Client: The target is a metalloregulator ArsR/SmtB family transcription factor from Cytophagaceae: MEDEKRVERAAYVLKAVAHPLRIKIIQMLDEHRELNVSTIYKNLNAEQSLISHHLINMRDKGILDIRRSGKNIYYFLVDNAMSEVITCIYKSKVLS

The starting nanobody, numbered sequentially along its chain, is: QVQLVETGGGSVQAGDSLTLSCAASERLEIFKRMGWYRQVPGKEREPVAALSIYIPETNYADSVEGRFTISRDNAKNTMYLRMSSLKPEDTAVYYCAAKLLGSTGGEYDYWGQGTQVTVSS

Predicted complex (target, then binder):
Amino acid sequence: MEDEKRVERAAYVLKAVAHPLRIKIIQMLDEHRELNVSTIYKNLNAEQSLISHHLINMRDKGILDIRRSGKNIYYFLVDNAMSEVITCIYKSKVLS
Amino acid sequence: QVQLVETGGGSVQAGDSLTLSCAASERLEIFKRMGWYRQVPGKEREPVAALSIYIPETNYADSVEGRFTISRDNAKNTMYLRMSSLKPEDTAVYYCAAKLLGSTGGEYDYWGQGTQVTVSS
């Protein structure tokens, strides 16, 4: 059924963002339209290879996309949906 | 419904310092940008200072740079404006504003009611 396929796709997408670093990356990209890998890993005090792994994974799943400008690669959110999910969670009593 | 409440306004002499507070009814992490504006009667509101929540970045109007400092304390759900070397020209009603994470467009989503700052010669 189309409805079961949509539920499974929704779960897949939510699972893709269910990681502290991925949530932080989404927050930064919502705030700053697009960022390169260097800006992201430096602000998160994390290894470049680890951040690149998360970025590539989220891009492969359609949550992020890239824009090339010269030799630089910039990541951006495809839309604001995951940012709104994060906002809802932060407003929720489950975090208190 | 998010609420922002400014406190800390008052009357001071030129050269004095004053710190304004903007208390939010929600965690500051629901926002991506917060700022201070001011308004003199008969004039448009003007930006004073702003900060980004997730990447440390601040902006100041030229007229206040070097004198004012914007900051925040996530544990207290509060943003601050520390105003030093106050001038009579800083006399205004000061408003805080906040923009939600995920919100689109250029406008702030929430505004406080304002607090009066009066600086005498």
């Amino acid at each position: 059924m189309e409805d079961e396929k949509r539920v499974e796709r929704a779960a897949y997408v939510l699972k893709a963002v269910a990681h502290p670093l991925r949530i932080k990356i989404i927050q930064m990209l919502d705030e700053h339209r697009e960022l390169n890998v260097s800006t992201i890993y430096k602000n998160l005090n994390a290894e470049q290879s680890l951040i690149s792994h998360h970025l590539i994974n989220m891009r492969d799943k359609g949550i992020l996309d890239i824009r090339r400008s010269g030799k630089n690669i910039y990541y951006f959110l495809v839309d604001n949906a995951m940012s709104e999910v994060i906002t809802c969670i932060y407003k929720s009593k489950v975090l208190s | 419904q998010v609420q922002l409440v400014e406190t800390g306004g008052g009357s001071v002499q030129a050269g004095d310092s004053l710190t304004l507070s903007c208390a939010a009814s929600e965690r500051l992490e629901i926002f991506k940008r917060m700022g201070w504006y001011r308004q003199v009667p008969g004039k448009e509101r003007e930006p004073v200072a702003a900060l980004s929540i997730y990447i440390p970045e601040t902006n100041y109007a030229d007229s206040v740079e070097g004198r004012f400092t914007i900051s925040r304390d996530n544990a207290k759900n509060t943003m601050y404006l520390r105003m030093s070397s106050l001038k009579p020209e800083d006399t205004a009603v000061y408003y805080c504003a906040a923009k939600l994470l995920g919100s689109t467009g250029g406008e702030y989503d929430y505004w406080g009611q304002g607090t009066q700052v009066t600086v005498s010669s």

Consultant: Every structure and every effect on binding here is a computational prediction, not a measurement.

Client: The first candidate puts tyrosine in place of Glu57, a CDR2 residue that only grazes the target's His32. Is that expected to enhance or reduce affinity?

Consultant: It is expected to reduce it sharply. No reliable binding pose emerges. The ring may be hard to accommodate, but such a faint original contact explains little.

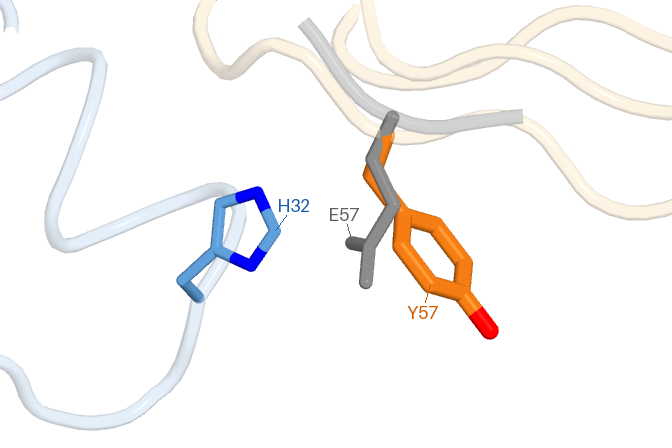
Tyrosine in place of Glu57, overlaid on the earlier pose near target His32, with the old side chain gray, the new one orange and the target blue. Only one of the repeated predictions is pictured each time, with dashes for its possible hydrogen bonds; some don't hold up in repeat predictions, and the text doesn't count them.

Client: Next is valine in place of Ile55, which rests against the target's Met28, His32, Leu35 and Asn43 and makes a backbone hydrogen bond to Glu31. What's the predicted effect on binding?

Consultant: Negative. Valine keeps the Met28, His32 and Glu31 contacts but loses Leu35 and Asn43. Being a carbon shorter, it probably fills this patch less well, and a new hydrogen bond from binder Tyr54 to target Gln27 does not compensate.

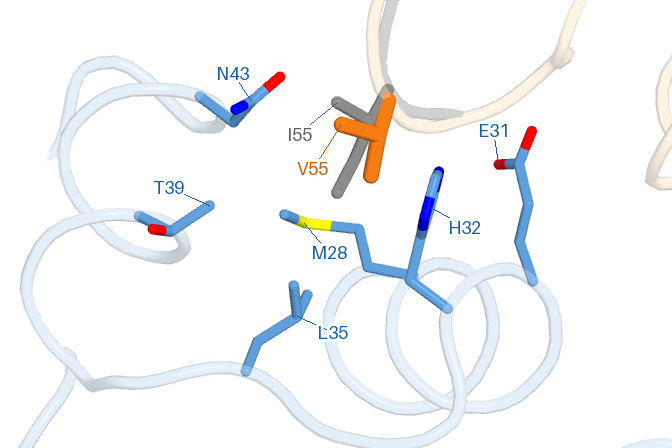
Valine in place of Ile55, with target Met28, His32, Leu35 and Asn43.

Client: Should aspartate in place of Glu26, with tyrosine in place of Ser52, go into affinity maturation? Glu26 brushes the target's Lys91, and Ser52 sits against its Glu31.

Consultant: No; the pair is predicted to undermine binding badly, leaving no dependable pose. A large ring replacing a small serine may crowd Glu31, though the mutations cannot be judged separately.

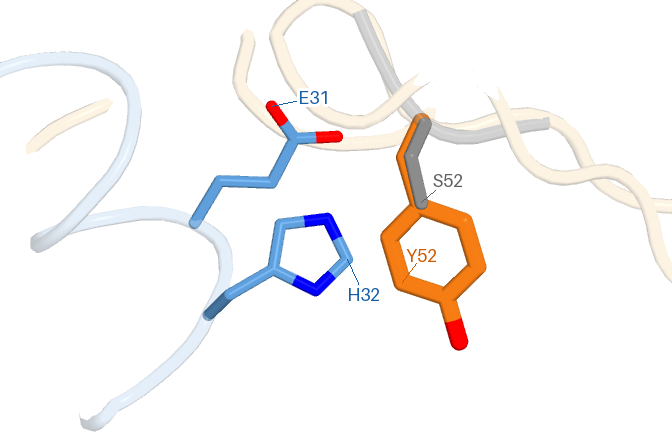
Tyrosine in place of Ser52, overlaid on the earlier pose beside target Glu31 and His32.

Client: Lys32 in CDR1 lies against the target's Asp30 and Glu31, forming a salt bridge with Asp30. Would histidine in place of Lys32 raise or lower affinity?

Consultant: It is expected to lower it. Histidine hydrogen-bonds to both acids, but the salt bridge goes. CDR2 also loses contacts with Glu31 while gaining others with target Arg33. A reliably positive lysine probably suits this acidic spot better than a mostly neutral ring.

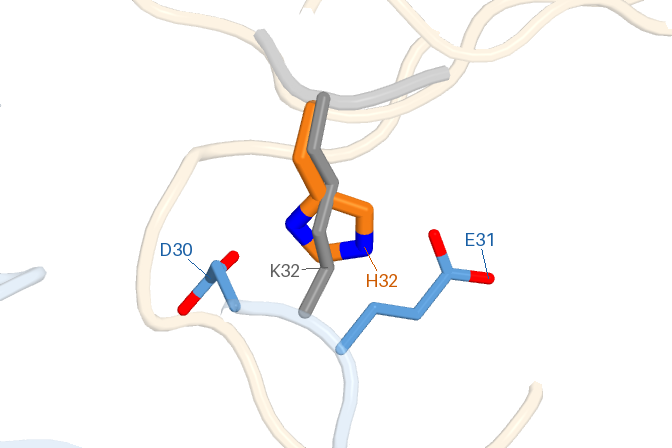
Histidine in place of Lys32, with target Asp30 and Glu31.

Client: In CDR3, Leu101 touches the target's Gln27, Asp30 and Ile86, with a backbone hydrogen bond to Thr87. What does tyrosine in place of Leu101 do to predicted binding?

Consultant: Positive, and this candidate becomes the incumbent. Tyrosine gives up Ile86, keeps the rest and adds a hydrogen bond to target Glu31. Binder Tyr54 also gains packing with target Lys24 and Leu44 and a hydrogen bond to Gln27. A large side chain with a polar tip seems to suit this polar stretch of helix.

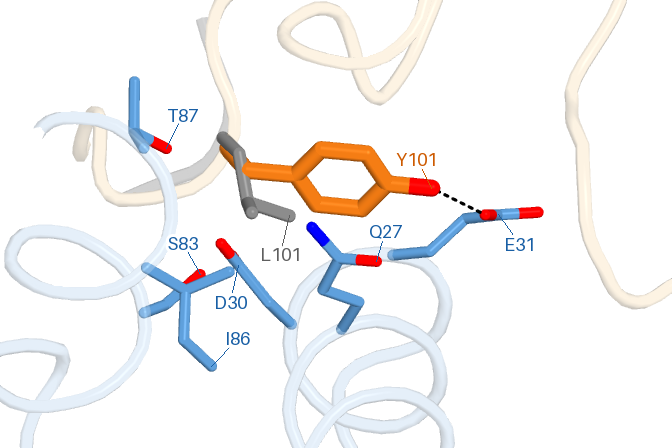
Tyrosine in place of Leu101, with target Gln27, Asp30, Glu31, Ile86 and Thr87.

Client: Should we adopt asparagine in place of Tyr101 with glutamine in place of Ser103? Tyr101 has the contacts you just described, while Ser103 skims the target's Asp30 and Asn80.

Consultant: No; modelled binding is far weaker. Asn101 scarcely reaches the target, Gln103 finds no stable partner, and binder Tyr54 and Ile55 lose some packing. Losing the ring is a plausible cause, although Gln103 may contribute.

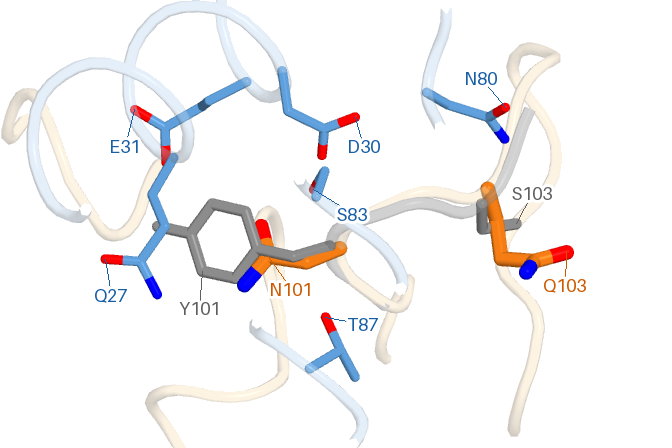
Asparagine in place of Tyr101 and glutamine in place of Ser103, with target Gln27, Asp30, Glu31 and Asn80.

Client: Take serine in place of Glu29 and aspartate in place of Tyr54. Glu29 leans on target Tyr90, while Tyr54 contacts target Lys24, Gln27, Met28, Glu31 and Leu44. Enhancing or reducing?

Consultant: Expected to be strongly reducing, with no trustworthy pose. Aspartate removes a broad packing surface and brings negative charge near Glu31, which could explain it, but the serine's share is unknown.

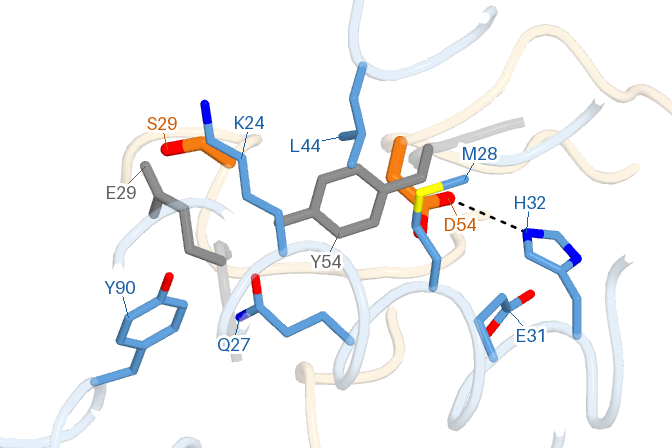
Aspartate in place of Tyr54 and serine in place of Glu29, with target Gln27, Met28, Glu31 and Tyr90.

Client: What's the effect of threonine in place of Lys32 plus tryptophan in place of Tyr54? The lysine pairs with target Asp30, and the tyrosine covers the patch around target Gln27 and Met28.

Consultant: Strongly negative, by prediction. The nanobody has no convincing placement. Threonine cannot form the salt bridge, and tryptophan may be too bulky for the tyrosine's site; either could be responsible.

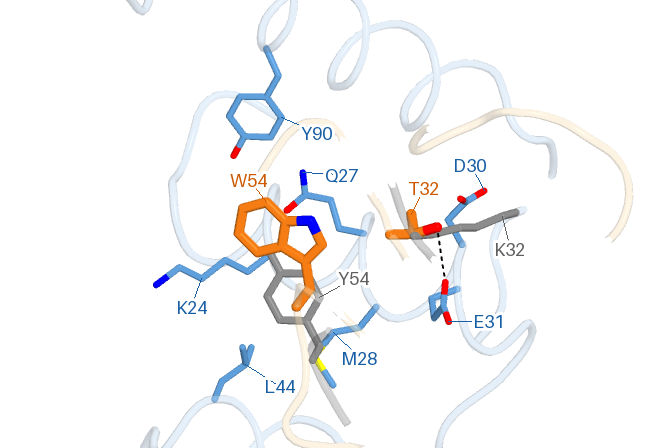
Tryptophan in place of Tyr54 and threonine in place of Lys32, with target Gln27, Met28, Asp30 and Glu31.

Client: Gly102 makes backbone hydrogen bonds to the target's Asp30, Asn80 and Ser83. Does tyrosine in place of Gly102 belong in the maturation round?

Consultant: No; computed binding falls steeply, and the pose becomes uncertain. Glycine probably lets CDR3 approach closely enough for those bonds, leaving little room for a side chain.

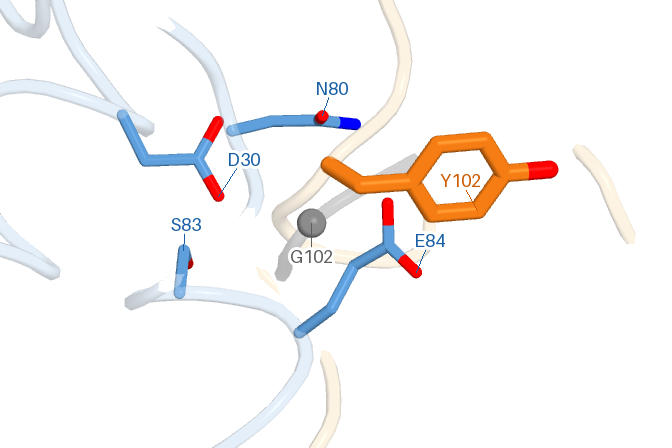
Tyrosine in place of Gly102, overlaid on the earlier pose near target Asp30, Asn80, Ser83 and Glu84.

Client: Now histidine in place of Arg27, with leucine in place of Ile55. Arg27 hydrogen-bonds to the backbone of target Leu95, and Ile55 currently meets target Met28, His32, Leu35 and Thr39. Does expected affinity rise or fall?

Consultant: It falls. His27 loses that bond and only grazes target Tyr90, while Leu55 rests on His32, Thr39 and Asn43. Histidine's shorter reach may matter, but this candidate does not isolate it.

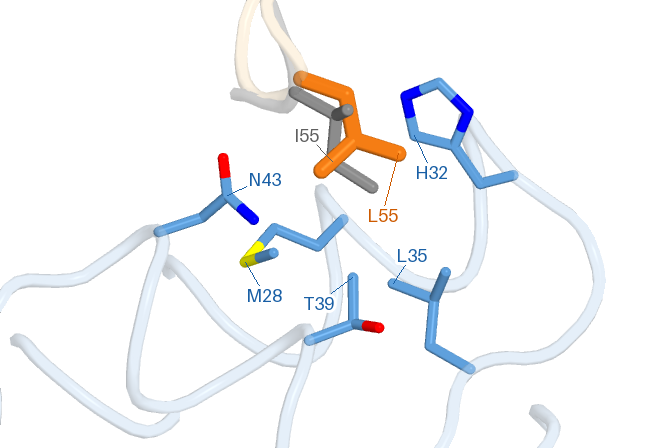
Leucine in place of Ile55, with target Met28, His32, Leu35, Thr39 and Asn43.

Client: And your word for glutamine in place of Gly102, the residue whose backbone bonds to target Asp30, Asn80 and Ser83?

Consultant: Negative, with a large predicted loss and no credible pose. A flexible polar side chain fares badly just as the ring does, suggesting that this position needs glycine's small size or backbone freedom.

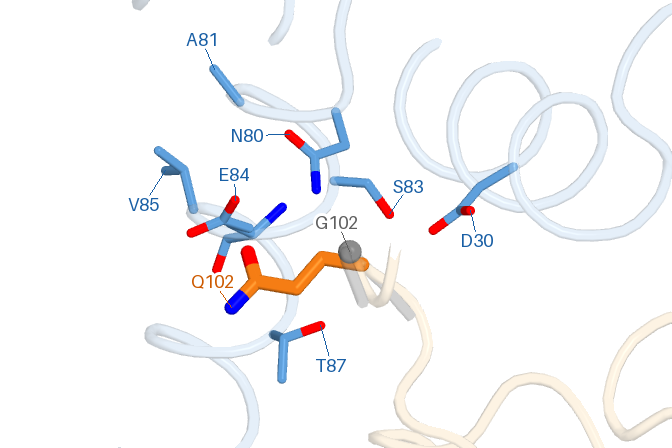
Glutamine in place of Gly102, overlaid on the earlier pose near target Asp30, Asn80, Ser83 and Thr87.

Client: Should tryptophan in place of Tyr54 and phenylalanine in place of Tyr101 go forward? Both tyrosines lie against target Gln27; Tyr54 hydrogen-bonds to it, and Tyr101 to target Glu31.

Consultant: No; together they are predicted to damage binding severely, and no clear pose remains. Both hydroxyls vanish and one ring grows, so lost hydrogen bonds or crowding could be at work. Phenylalanine's own effect stays unknown.

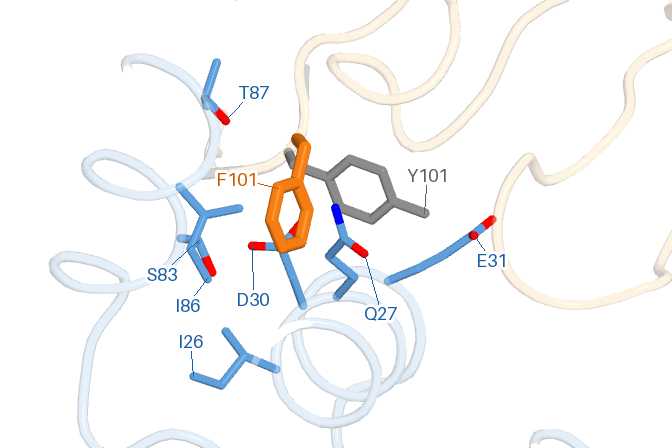
Phenylalanine in place of Tyr101, with target Gln27, Asp30, Glu31 and Thr87.

Client: Consider valine in place of Ile53 with leucine in place of Ile55. Ile53 makes a backbone hydrogen bond to target Glu31, and Ile55 touches target Met28, His32, Leu35 and Thr39. Enhancing or reducing?

Consultant: Expected to be enhancing, so both join Tyr101 in the incumbent. Val53 keeps its bond. Leu55 trades Met28 for Asn43 and adds a backbone hydrogen bond to Glu31, so the loop may seat better. Since leucine also appears in the weaker His27 candidate, the credit belongs to the pair.

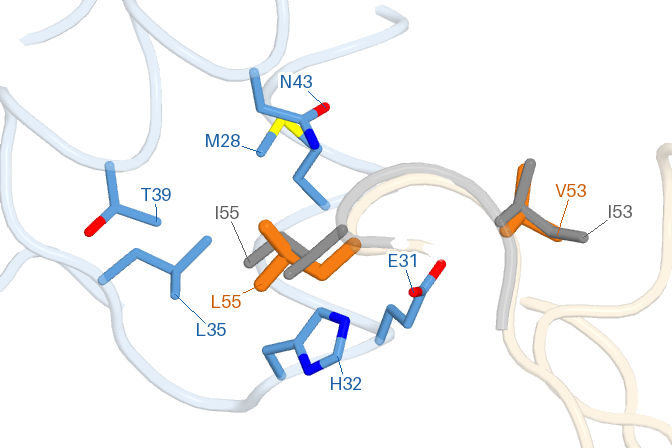
Leucine in place of Ile55 and valine in place of Ile53, with target Glu31, His32, Leu35, Thr39 and Asn43.

Client: What's the effect of threonine in place of Ser52 and proline in place of Tyr101? Both old residues contact target Glu31, and Tyr101 also engages Gln27, Asp30 and, through its backbone, Thr87.

Consultant: Heavily negative in the prediction, without a reliable pose. Proline removes the aromatic ring and the backbone NH and may distort CDR3. Threonine's extra methyl could also crowd the interface.

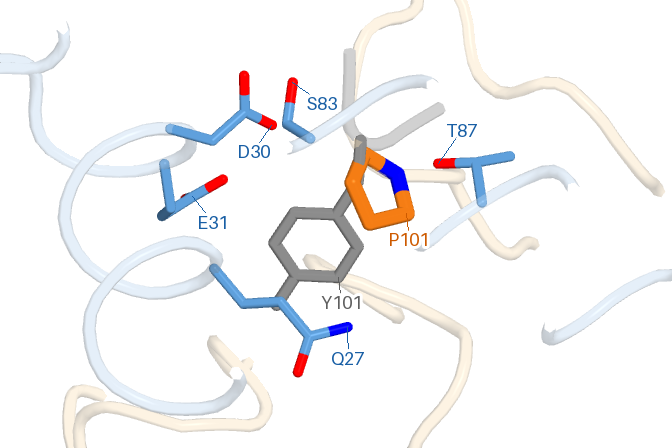
Proline in place of Tyr101, with target Gln27, Asp30, Glu31 and Thr87.

Client: Val53 offers just a backbone hydrogen bond to target Glu31. Should arginine in place of Val53 go into the maturation round?

Consultant: Optional; predicted binding is about the same, so the incumbent stays. Arginine keeps that bond and adds one to target Gln27, while binder Ser52 loses its packing against Glu31. The gain and loss may cancel.

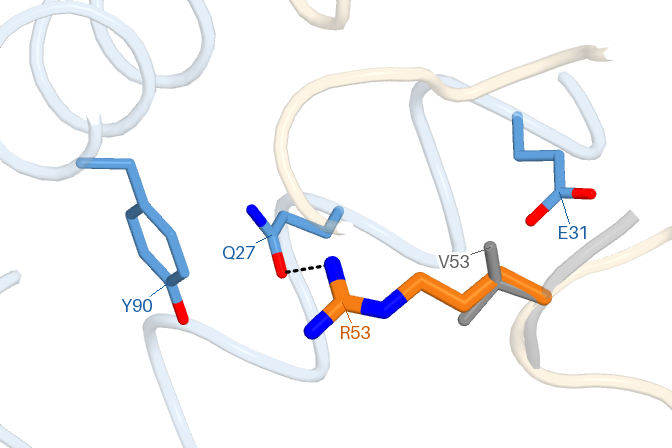
Arginine in place of Val53, with target Gln27, Glu31 and Tyr90.

Client: Tyr54 now nestles against target Lys24, Gln27, Met28 and Leu44, with hydrogen bonds to Gln27, Glu31 and Asn43. Is tryptophan in place of Tyr54, alone, expected to enhance or reduce affinity?

Consultant: Expected to reduce it greatly. Tryptophan lies against Gln27 and target Tyr90 instead. Binder Ser52 and Val53 let go of Glu31, which pairs with binder Arg33. The larger ring apparently forces a different fit, and may also account for much of the loss in the earlier tryptophan candidates.

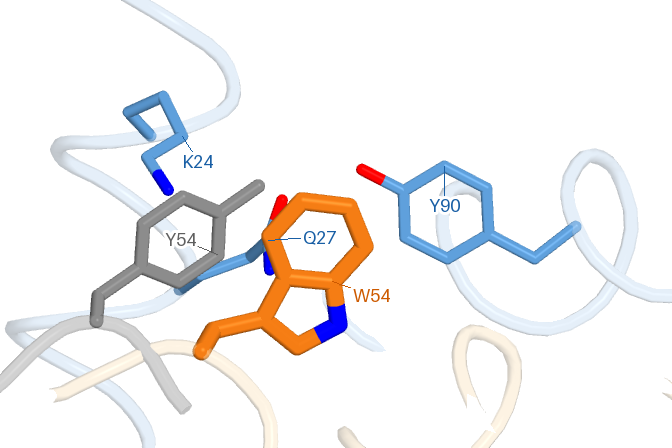
Tryptophan in place of Tyr54, with the old binder overlaid on the new pose near target Lys24, Gln27 and Tyr90.

Client: How about threonine in place of Tyr101, which contacts target Gln27, Asp30, Glu31 and Thr87?

Consultant: Negative, by a wide predicted margin. Threonine retains only Asp30 and the backbone bond to Thr87, and binder Tyr54 loses its Lys24 packing and Gln27 hydrogen bond. As with asparagine, a short side chain seems unable to span this site and support CDR2.

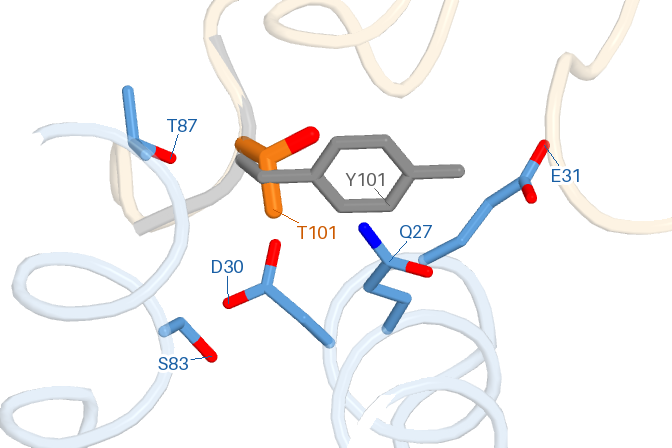
Threonine in place of Tyr101, with target Gln27, Asp30, Glu31 and Thr87.

Client: Should we take arginine in place of Val53 together with lysine in place of Pro56? Val53 has its backbone bond to target Glu31, and Pro56 lightly brushes target Asn43.

Consultant: Yes; the pair is predicted to boost binding and enters the incumbent. Arg53 again bonds to target Gln27, and binder Tyr54 gains packing on Glu31, though binder Ile30 and Leu55 shed contacts. Lys56 has no lasting target partner. Since arginine alone is neutral, replacing proline appears to matter, perhaps by relaxing the loop, but the contacts do not explain the gain.

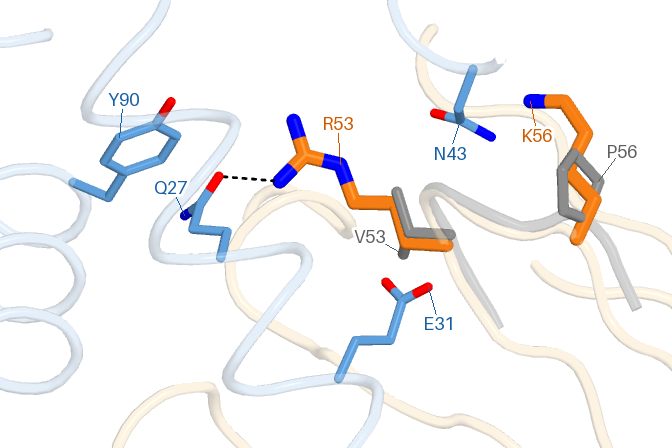
Arginine in place of Val53 and lysine in place of Pro56, with target Gln27, Glu31, Asn43 and Tyr90.

Client: Which design is best overall?

Consultant: The one carrying Arg53, Leu55, Lys56 and Tyr101. It has a confidently modelled interface and is predicted to bind far better than the start: QVQLVETGGGSVQAGDSLTLSCAASERLEIFKRMGWYRQVPGKEREPVAALSRYLKETNYADSVEGRFTISRDNAKNTMYLRMSSLKPEDTAVYYCAAKLYGSTGGEYDYWGQGTQVTVSS

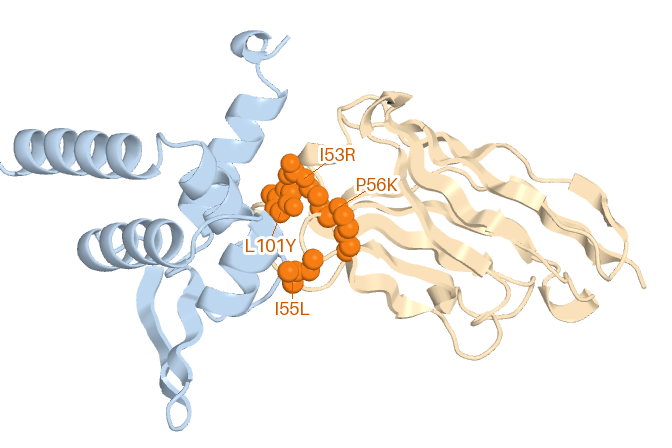
The final complex, with the target pale blue, the binder pale orange and side chains that differ from the start as orange spheres.

Client: So what does this target want from a binder?

Consultant: The predictions favor a grip centered on the target helix bearing Gln27, Asp30 and Glu31. On the binder, that means tyrosines at 54 and 101 for packing and hydrogen bonding, a positive lysine at 32 for Asp30, and glycine at 102 for close backbone contact. Binder Glu29 and Ile30 add packing against target Tyr90.

CDR2 does best with its backbone bonded to Glu31, an aliphatic residue larger than valine at 55, and Arg53 combined with Lys56. The predictions argue against tryptophan at 54, short side chains at 101, added bulk at 102, histidine at 32 and tyrosine at 57. Keeping serine at 52 and avoiding an acid at 54 also look prudent, though that evidence comes only from paired mutations.